The binder covers a largely helical surface of the target, a DUF6538 domain-containing protein from Enterobacteriaceae, along with nearby loops and strands. The starting design is a 94-residue minibinder.

Target sequence: MRYKPNQYLICDSYGNYYLRITLPVYMQPFFEGKRTFVRSLHTSNLRVARRKRDQIADEYHCLRESVAPVNSTIENTLELFEPPRKS

Starting binder: SLERTVRELAEELREYVDEVIEHPEARRRLRALIDESEREALRNPFRFYATLFNLPWSVNRYLGGRGRFPRSRLKFSIRVAREHLPKYRFLLDQ

Backbone model:
């Protein structure tokens, strides 16, 4: 099992399963700037929901592994020479 | 074609960096990242798209309004990524 049993899963009051991933800032541009990625898994069966979650989460982590190092390079450069102002 | 699209977007990113990044060493390092990402784009499009998406996003965070990149260009780039990376279509579909 690649994920904790209910990792990335939420269930509404009707028993329908959704995927929910809270996005780090550097991933938000891929998701229209949203802070959270939420999608219906179109099922009320937990085993089916977990199988669909595994597929989506695998894709997400593959994407994140490609993006994170590039983001680090950008942010390290800006932090060193153009530090952000505190709010 | 993907190759022409990547070349055009990389040029826009270079122009963006030249316009908004004032520190010479920061500009040089970000231009080098763009160059590297462009050279690898056909082999690893996600690294180029990471540069394309996150560079304007992070610069806007650090420089405010002077660092803003058009959101229509970002949406276009997401659509292009979906078309060229079908194994991630499951994640990126509505």
């Amino acid at each position: 099992m690649r994920y904790k049993p209910n990792q990335y899963l939420i269930c509404d009051s009707y028993g329908n399963y959704y995927l929910r991933i809270t996005l780090p800032v550097y991933m938000q541009p891929f998701f229209e700037g949203k802070r959270t990625f939420v999608r219906s898994l179109h099922t009320s069966n937990l085993r089916v929901a977990r199988r669909k979650r595994d597929q989506i989460a695998d894709e997400y982590h593959c994407l994140r592994e490609s993006v994170a190092p590039v983001n680090s390079t950008i942010e390290n450069t800006l932090e060193l020479f153009e530090p952000p102002r505190k709010s | 074609s993907l190759e022409r699209t990547v070349r055009e977007l990389a040029e826009e990113l270079r122009e963006y960096v030249d316009e908004v990044i004032e520190h010479p060493e920061a500009r040089r390092r970000l231009r080098a990242l763009i160059d590297e990402s462009e050279r690898e784009a056909l082999r690893n499009p996600f690294r180029f798209y990471a540069t394309l998406f996150n560079l304007p996003w992070s610069v806007n965070r650090y420089l405010g309004g002077r660092g803003r990149f058009p959101r229509s260009r970002l949406k276009f780039s997401i659509r292009v990524a979906r078309e060229h990376l079908p194994k991630y279509r499951f994640l990126l579909d509505q």

All structures and binding effects here are computed, and none is measured. Mutations are always in the binder, and each variant is built on and compared with the current lead, initially the starting design.

## Variant 1

What does Arg73Lys do?

Prediction: Binding is essentially unchanged, and the lead stays. Neither side chain makes steady contact with the target from this spot in helix 4, and both are positively charged.

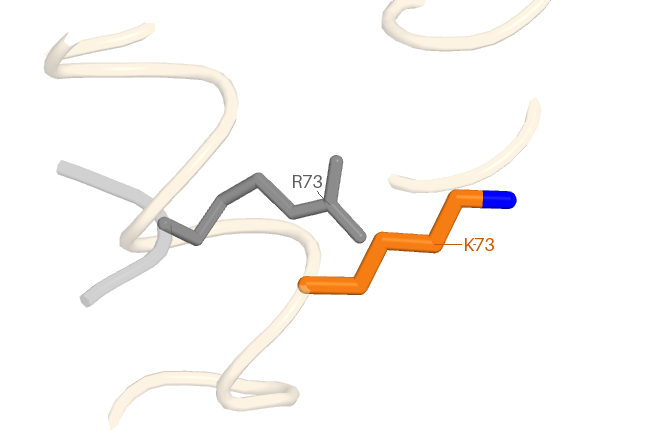
Arg73Lys, old binder overlaid on the new pose, with the old side chain gray, the new orange and no target residue (otherwise blue) near enough to draw. The close-ups each come from a single predicted structure, whose polar contacts are dashed; the text counts only contacts that most of the models share.

## Variant 2

How do Phe53Leu and Phe90Tyr fare together?

Prediction: Binding is about the same, so neither is kept. In helix 3, leucine preserves the contact with target Phe30 and adds Pro29. Loop residue 90 still lies against target Glu59 and gains backbone hydrogen bonds with it and Arg39. Lost contacts with target Val70 may offset these gains.

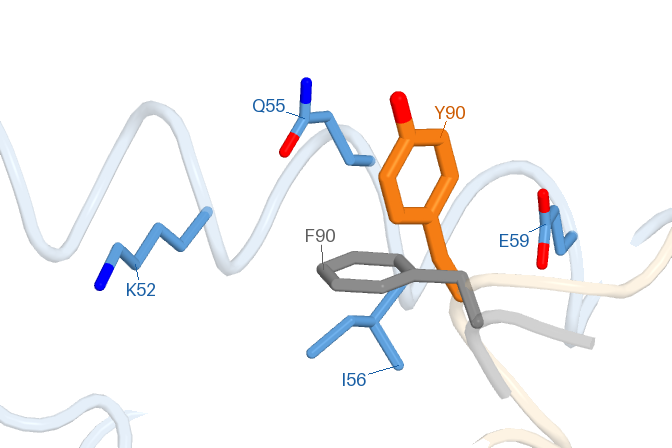
Phe90Tyr with target Lys52, Gln55, Ile56 and Glu59.

## Variant 3

What follows from Ala26Phe, Leu63Phe and Gln94Ala?

Prediction: Binding is weaker, and the lead stands. In helix 2, residue 26 adds target Leu78 to its Phe81 contact. Binder Phe63 reaches target Pro84, while residue 94 loses a faint touch on target Arg39. Other binder residues lose target Val70, Thr77 and Leu78, so the new rings may displace their neighbors.

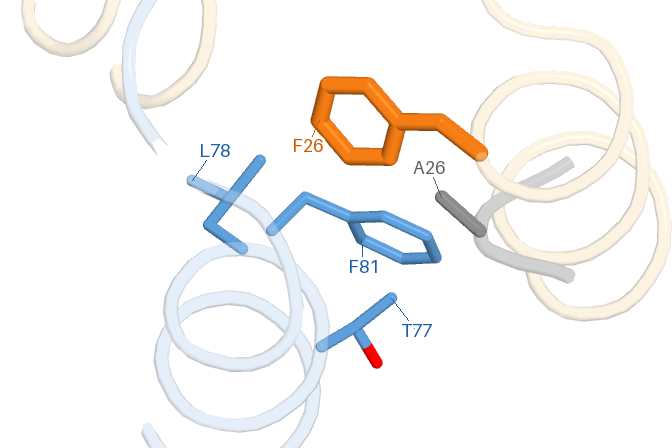
Ala26Phe with target Thr77, Leu78 and Phe81.

## Variant 4

What happens with Ala26Tyr, Phe46Ile and Tyr49Lys?

Prediction: Much weaker binding rules this variant out, and no reliable pose emerges. The original residues meet target Phe81, Leu63 and Phe30, respectively. Removing two aromatic rings from helix 3 and putting charge beside a hydrophobic patch could both hurt, but the effects cannot be separated.

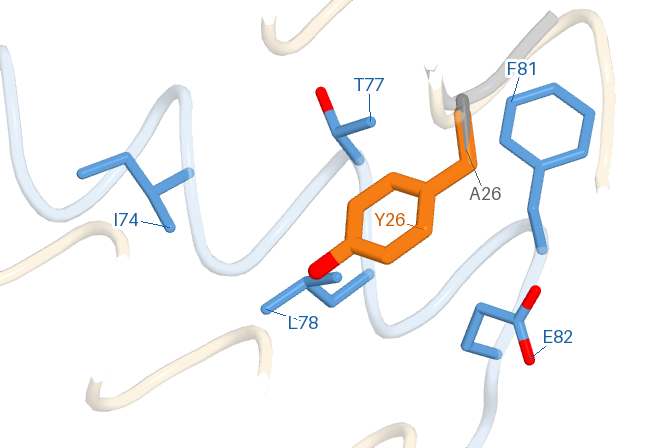
Ala26Tyr, overlaid on the earlier pose, with target Ile74, Thr77, Leu78, Phe81 and Glu82.

## Variant 5

What is the effect of Leu55Gly with Leu91Ala?

Prediction: Binding is far weaker, with no dependable pose, and both are dropped. Binder Leu55 rests on target Ile74, and loop residue Leu91 nestles among target Phe31, Phe37, Glu59 and Tyr60. Both mutations remove hydrophobic surface, and glycine may also loosen helix 3.

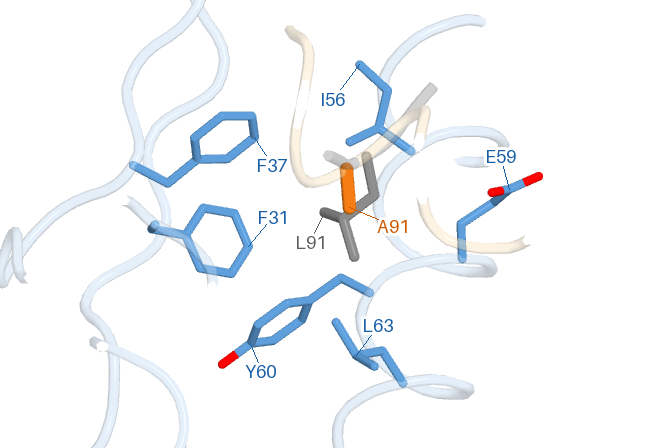
Leu91Ala with target Phe31, Phe37, Glu59 and Tyr60.

## Variant 6

Does Lys87Arg change anything?

Prediction: Binding is stronger, and this variant becomes the lead. The loop lysine only grazes target Glu59, whereas arginine lies against it and forms a salt bridge. Its longer reach and broad charged group probably suit the carboxylate. Binder Trp57 also gains target Val25 and Gln28, though contacts with target Val70 and Thr73 are lost.

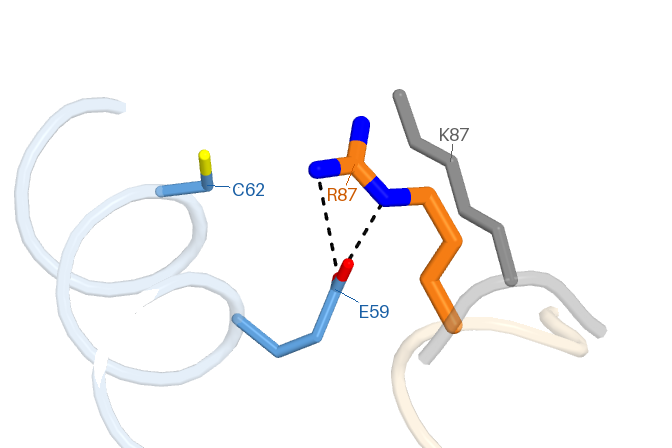
Lys87Arg with target Glu59 and Cys62.

## Variant 7

How does the binder respond to Glu25Phe, Ala26Asp and Leu63Ile?

Prediction: Binding is much weaker, so the lead holds. In the lead, binder residues 25 and 26 both touch target Phe81, while binder Leu63 skims target Glu82. Burying aspartate against an aromatic ring may be costly, but the variant has no trustworthy pose to confirm this.

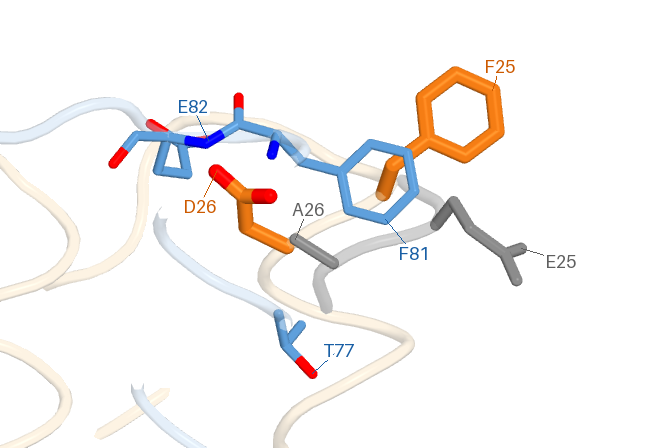
Ala26Asp and Glu25Phe, overlaid on the earlier pose, with target Thr77, Phe81 and Glu82.

## Variant 8

What does Asn54His do?

Prediction: The result is far weaker binding, and asparagine stays. From helix 3, it hydrogen-bonds to the backbone of target Tyr26. Histidine turns to target Asn71 instead, and binder Trp57 loses target Val25 and Gln28. The ring may be too bulky for this site.

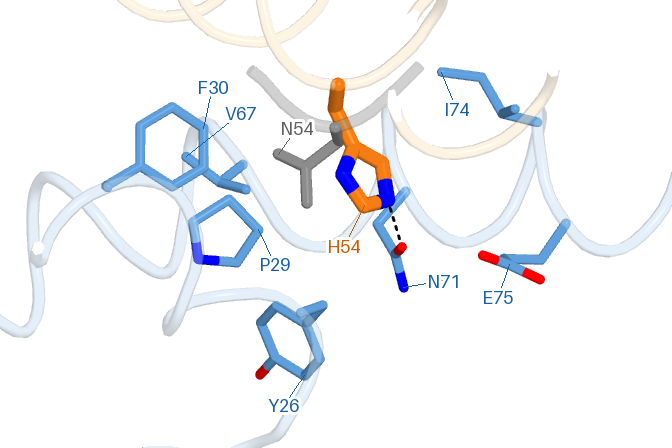
Asn54His with target Tyr26, Pro29, Phe30 and Asn71.

## Variant 9

What comes of Ala50Arg, Leu91Phe and Asp93Gln?

Prediction: All three are discarded, as binding is much weaker and the pose uncertain. Binder Ala50 sits against target Val67 and Val70, an unlikely home for a long, charged side chain. Phenylalanine may overfill Leu91's aromatic pocket, and the backbone hydrogen bond from binder Asp93 to target Arg39 could be disturbed. No single cause is isolated.

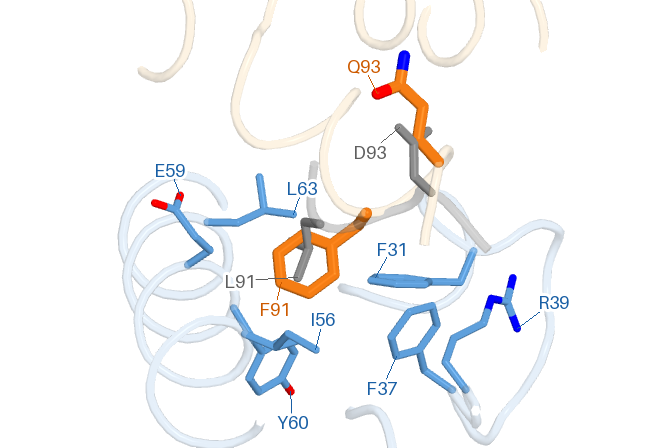
Leu91Phe and Asp93Gln with target Phe31, Phe37, Arg39 and Tyr60.

## Variant 10

How do Glu11Arg, Ala26Leu and Phe90Arg fare?

Prediction: Stronger binding carries all three into the lead. Binder Leu26 spans target Leu78 and Phe81, plausibly filling hydrophobic space that alanine leaves open. Residue 11, in helix 1, stays clear of the target, and residue 90 gives up target Arg39, Gln55, Ile56 and Glu59. Added positive charge might also help near the target's glutamates, so leucine cannot take sole credit.

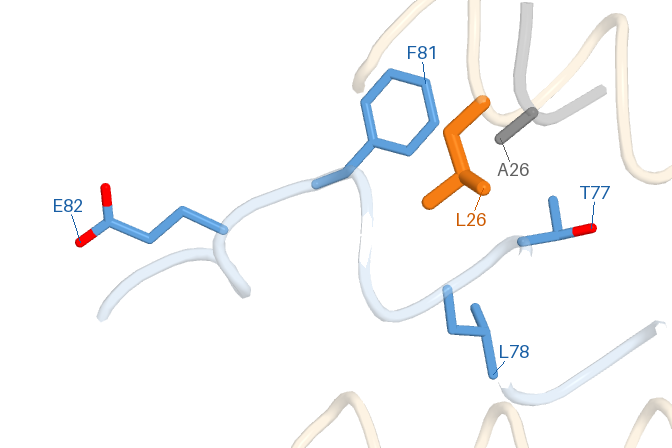
Ala26Leu with target Thr77, Leu78, Phe81 and Glu82.

## Variant 11

What is the effect of Tyr88Leu?

Prediction: Binding weakens, and tyrosine is retained. In the current lead, this loop residue touches target Phe30 and hydrogen-bonds to its backbone. Leucine keeps only the nonpolar contact, and binder Leu91 slips from target Glu59 and Leu63. Tyrosine may help position the whole loop.

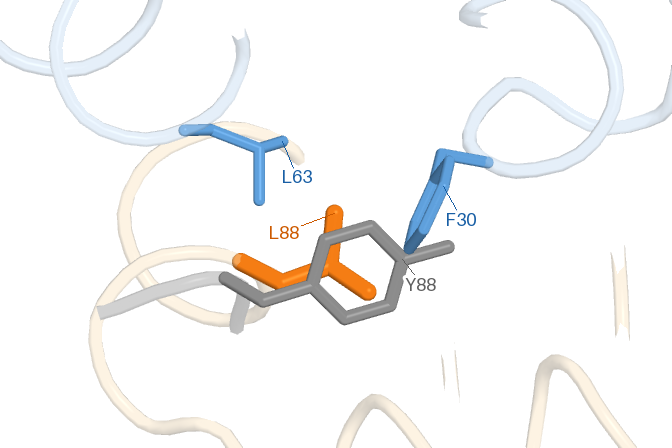
Tyr88Leu with target Phe30 and Leu63.

## Variant 12

What does Asn54His do in the current lead?

Prediction: Binding is again far weaker, and the lead is unchanged. This time histidine keeps the hydrogen bond to the backbone of target Tyr26 and also presses against target Tyr26, Phe30, Val67 and Asn71. The contacts do not explain the loss, though crowding would fit both histidine results.

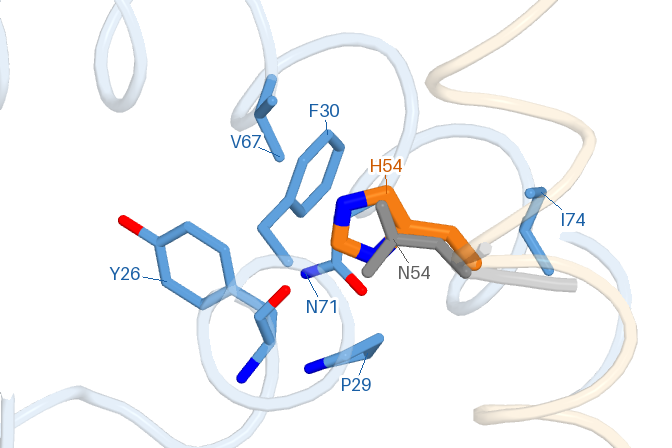
Asn54His with target Tyr26, Phe30, Val67 and Asn71.

## Variant 13

What happens with Tyr88Gln?

Prediction: Much weaker binding leaves the lead in place. Glutamine preserves both the contact and the backbone hydrogen bond with target Phe30, yet binder Trp57 loses target Val25, Gln28 and Pro29. Taken with the leucine result, this suggests that tyrosine's rigid ring matters beyond its hydrogen bond.

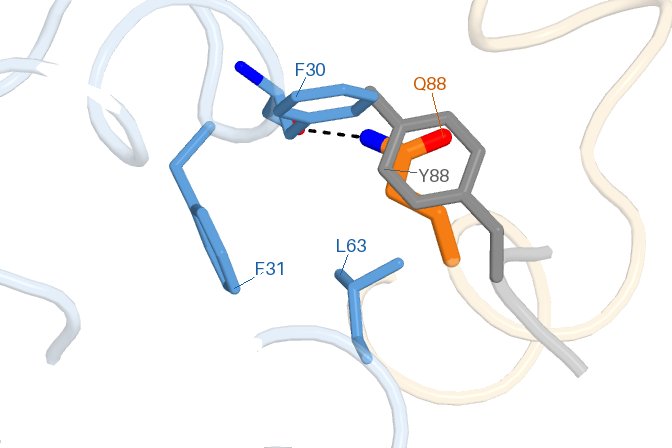
Tyr88Gln with target Phe30, Phe31 and Leu63.

## Variant 14

What follows from Phe53Leu with Arg71Tyr?

Prediction: Binding is stronger, and both join the lead. Leucine keeps target Pro29 and Phe30, while binder Tyr49, Ala50 and Asn54 gain contact with Phe30. Residue 71, in helix 4, loses its hydrogen bond to the backbone of target Glu32. The smaller Leu53 may let helix 3 settle closer, but it brought no gain in variant 2, so its partner or the background may matter.

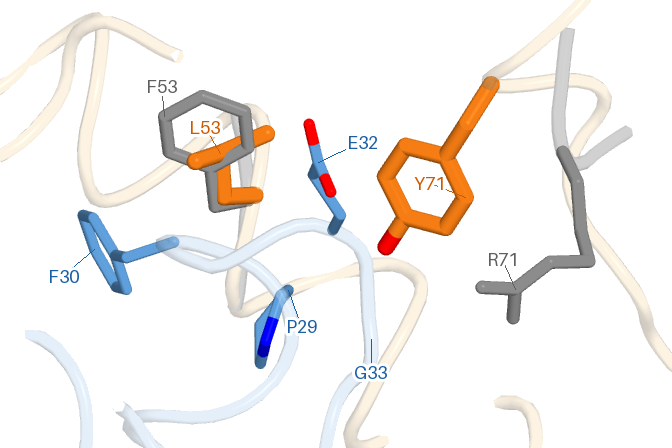
Phe53Leu and Arg71Tyr with target Pro29, Phe30, Glu32 and Gly33.

## Variant 15

How do Phe46Asp, Leu53Met and Asn54Trp fare?

Prediction: Binding is far weaker, and none is kept. Aspartate trades packing on target Leu63, Ser66 and Val67 for a hydrogen bond to Ser66. Methionine loses target Phe30. Tryptophan reaches target Val25, Asn71 and Ile74 but forfeits the bond to the Tyr26 backbone. Lost hydrophobic cover and crowding are both plausible causes.

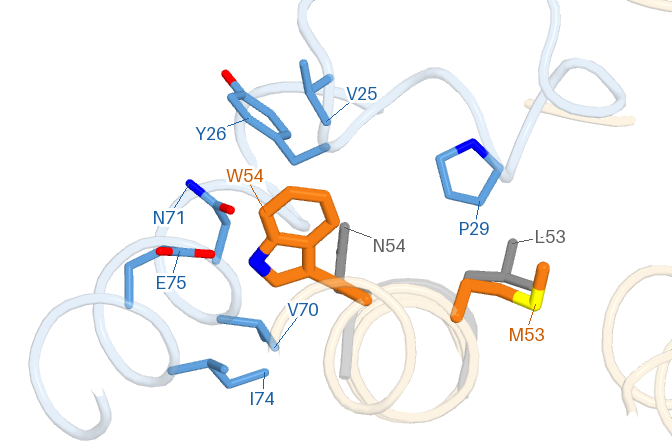
Asn54Trp and Leu53Met with target Val25, Tyr26, Pro29, Asn71 and Ile74.

## Variant 16

What comes of Leu26Phe, Leu30Met and Asp93Asn?

Prediction: The lead stays, because binding is much weaker. Phenylalanine meets target Leu78 and Phe81 just as leucine does. Binder Met30 firms up a marginal contact with target Thr77, and residue 93 leaves target Arg39. These small changes hardly explain the drop, but helix 3 loses contacts with target Val25, Pro29 and Phe30, suggesting a shifted fit.

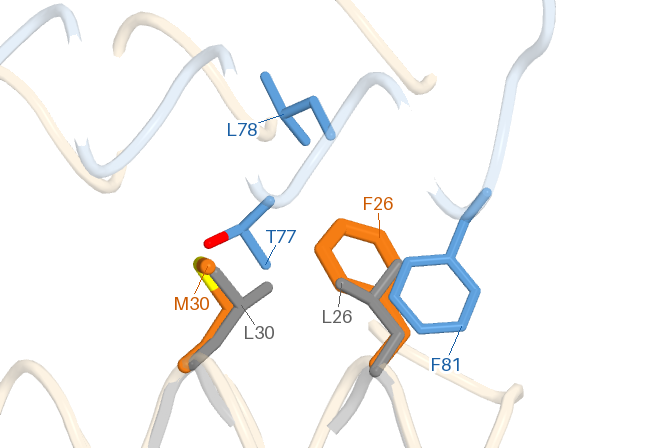
Leu26Phe and Leu30Met with target Thr77, Leu78 and Phe81.

## Variant 17

What is the effect of Leu33Thr, Leu53Met and Tyr62Val?

Prediction: Binding weakens, so the variant is set aside. Threonine, in helix 2, loses target Thr73 and Ile74. Valine, in helix 3, keeps target Leu78 and Glu82 but loses Pro83, Pro84 and the hydrogen bond to the Glu82 backbone. Methionine holds target Pro29 and Phe30, though its neighbors release Phe30. Reduced packing probably contributes.

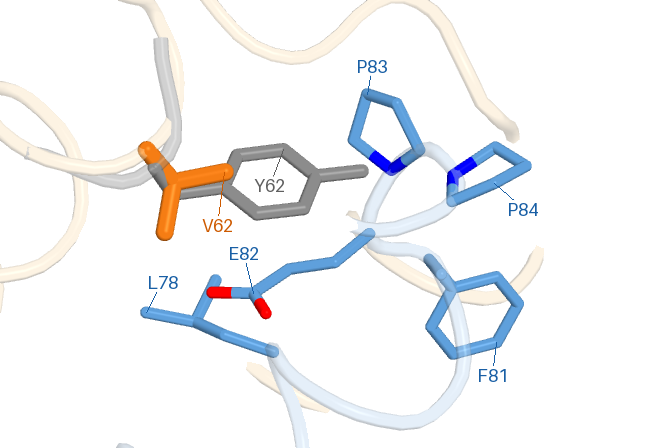
Tyr62Val with target Leu78, Glu82, Pro83 and Pro84.

## Variant 18

What happens with Tyr62Arg and Leu91Ala?

Prediction: Binding is weaker, and neither carries forward. Arginine forms salt bridges with target Glu75 and Glu82 but gives up Pro83 and Pro84. Alanine vacates the pocket of target Phe31, Phe37, Tyr60 and Leu63, merely brushing Glu59. The new charge pairs apparently cannot repay the combined loss of packing.

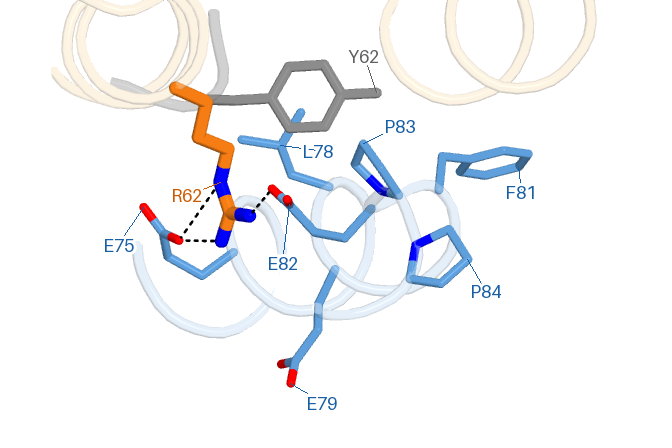
Tyr62Arg with target Glu75, Leu78, Glu82, Pro83 and Pro84.

## Variant 19

What does Leu53Ala do?

Prediction: Far weaker binding keeps leucine in place. Alanine still touches target Phe30 but misses Pro29, and binder Tyr49, Ala50 and Asn54 all lose Phe30. A methyl group seems too small to support this cluster.

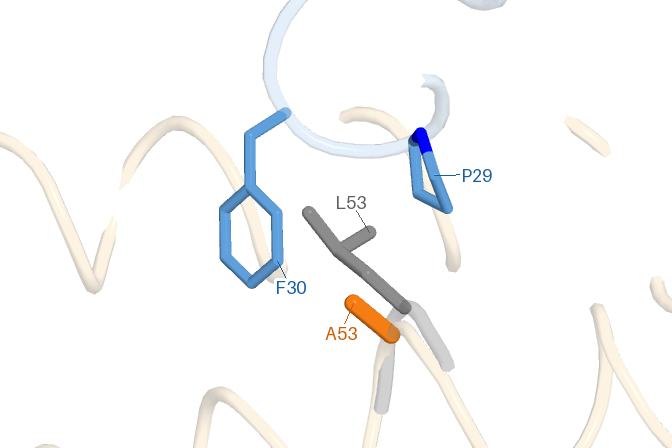
Leu53Ala with target Pro29 and Phe30.

## The resulting design

Variant 14 is the best overall, carrying Glu11Arg, Ala26Leu, Phe53Leu, Arg71Tyr, Lys87Arg and Phe90Arg. Its predicted binding is far stronger than the starting design's, and its interface is confidently modelled.

Final binder: SLERTVRELARELREYVDEVIEHPELRRRLRALIDESEREALRNPFRFYATLLNLPWSVNRYLGGRGRFPYSRLKFSIRVAREHLPRYRRLLDQ

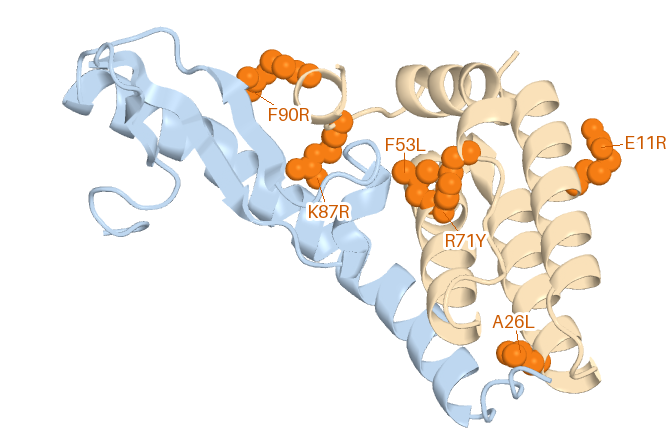
The final complex, with the target pale blue, the binder pale orange and side chains that differ from the start as orange spheres.

## What this target wants

The predictions favor close hydrophobic packing around target Pro29 and Phe30, with leucine or phenylalanine at binder position 53 and Trp57 alongside. They favor compact, polar Asn54 for the backbone of target Tyr26, and tyrosine at binder position 88, which finally lies against target Glu59, Cys62 and Leu63. Arginine is preferred to lysine at binder position 87, although its salt bridge does not persist in the final model.

Evidence from combined mutations is less certain. It favors binder Leu26 against target Leu78 and Phe81, Leu33 against target Ile74, and Leu91 in the pocket of target Phe31, Phe37 and Tyr60. It also supports aromatic rings at binder positions 46, 49 and 62, and a small residue at 50.

The predictions argue against rings at binder positions 26 and 54, shrinking 53 or 91, and placing charge on hydrophobic patches. Extra contacts help little when they come at the expense of the surrounding fit.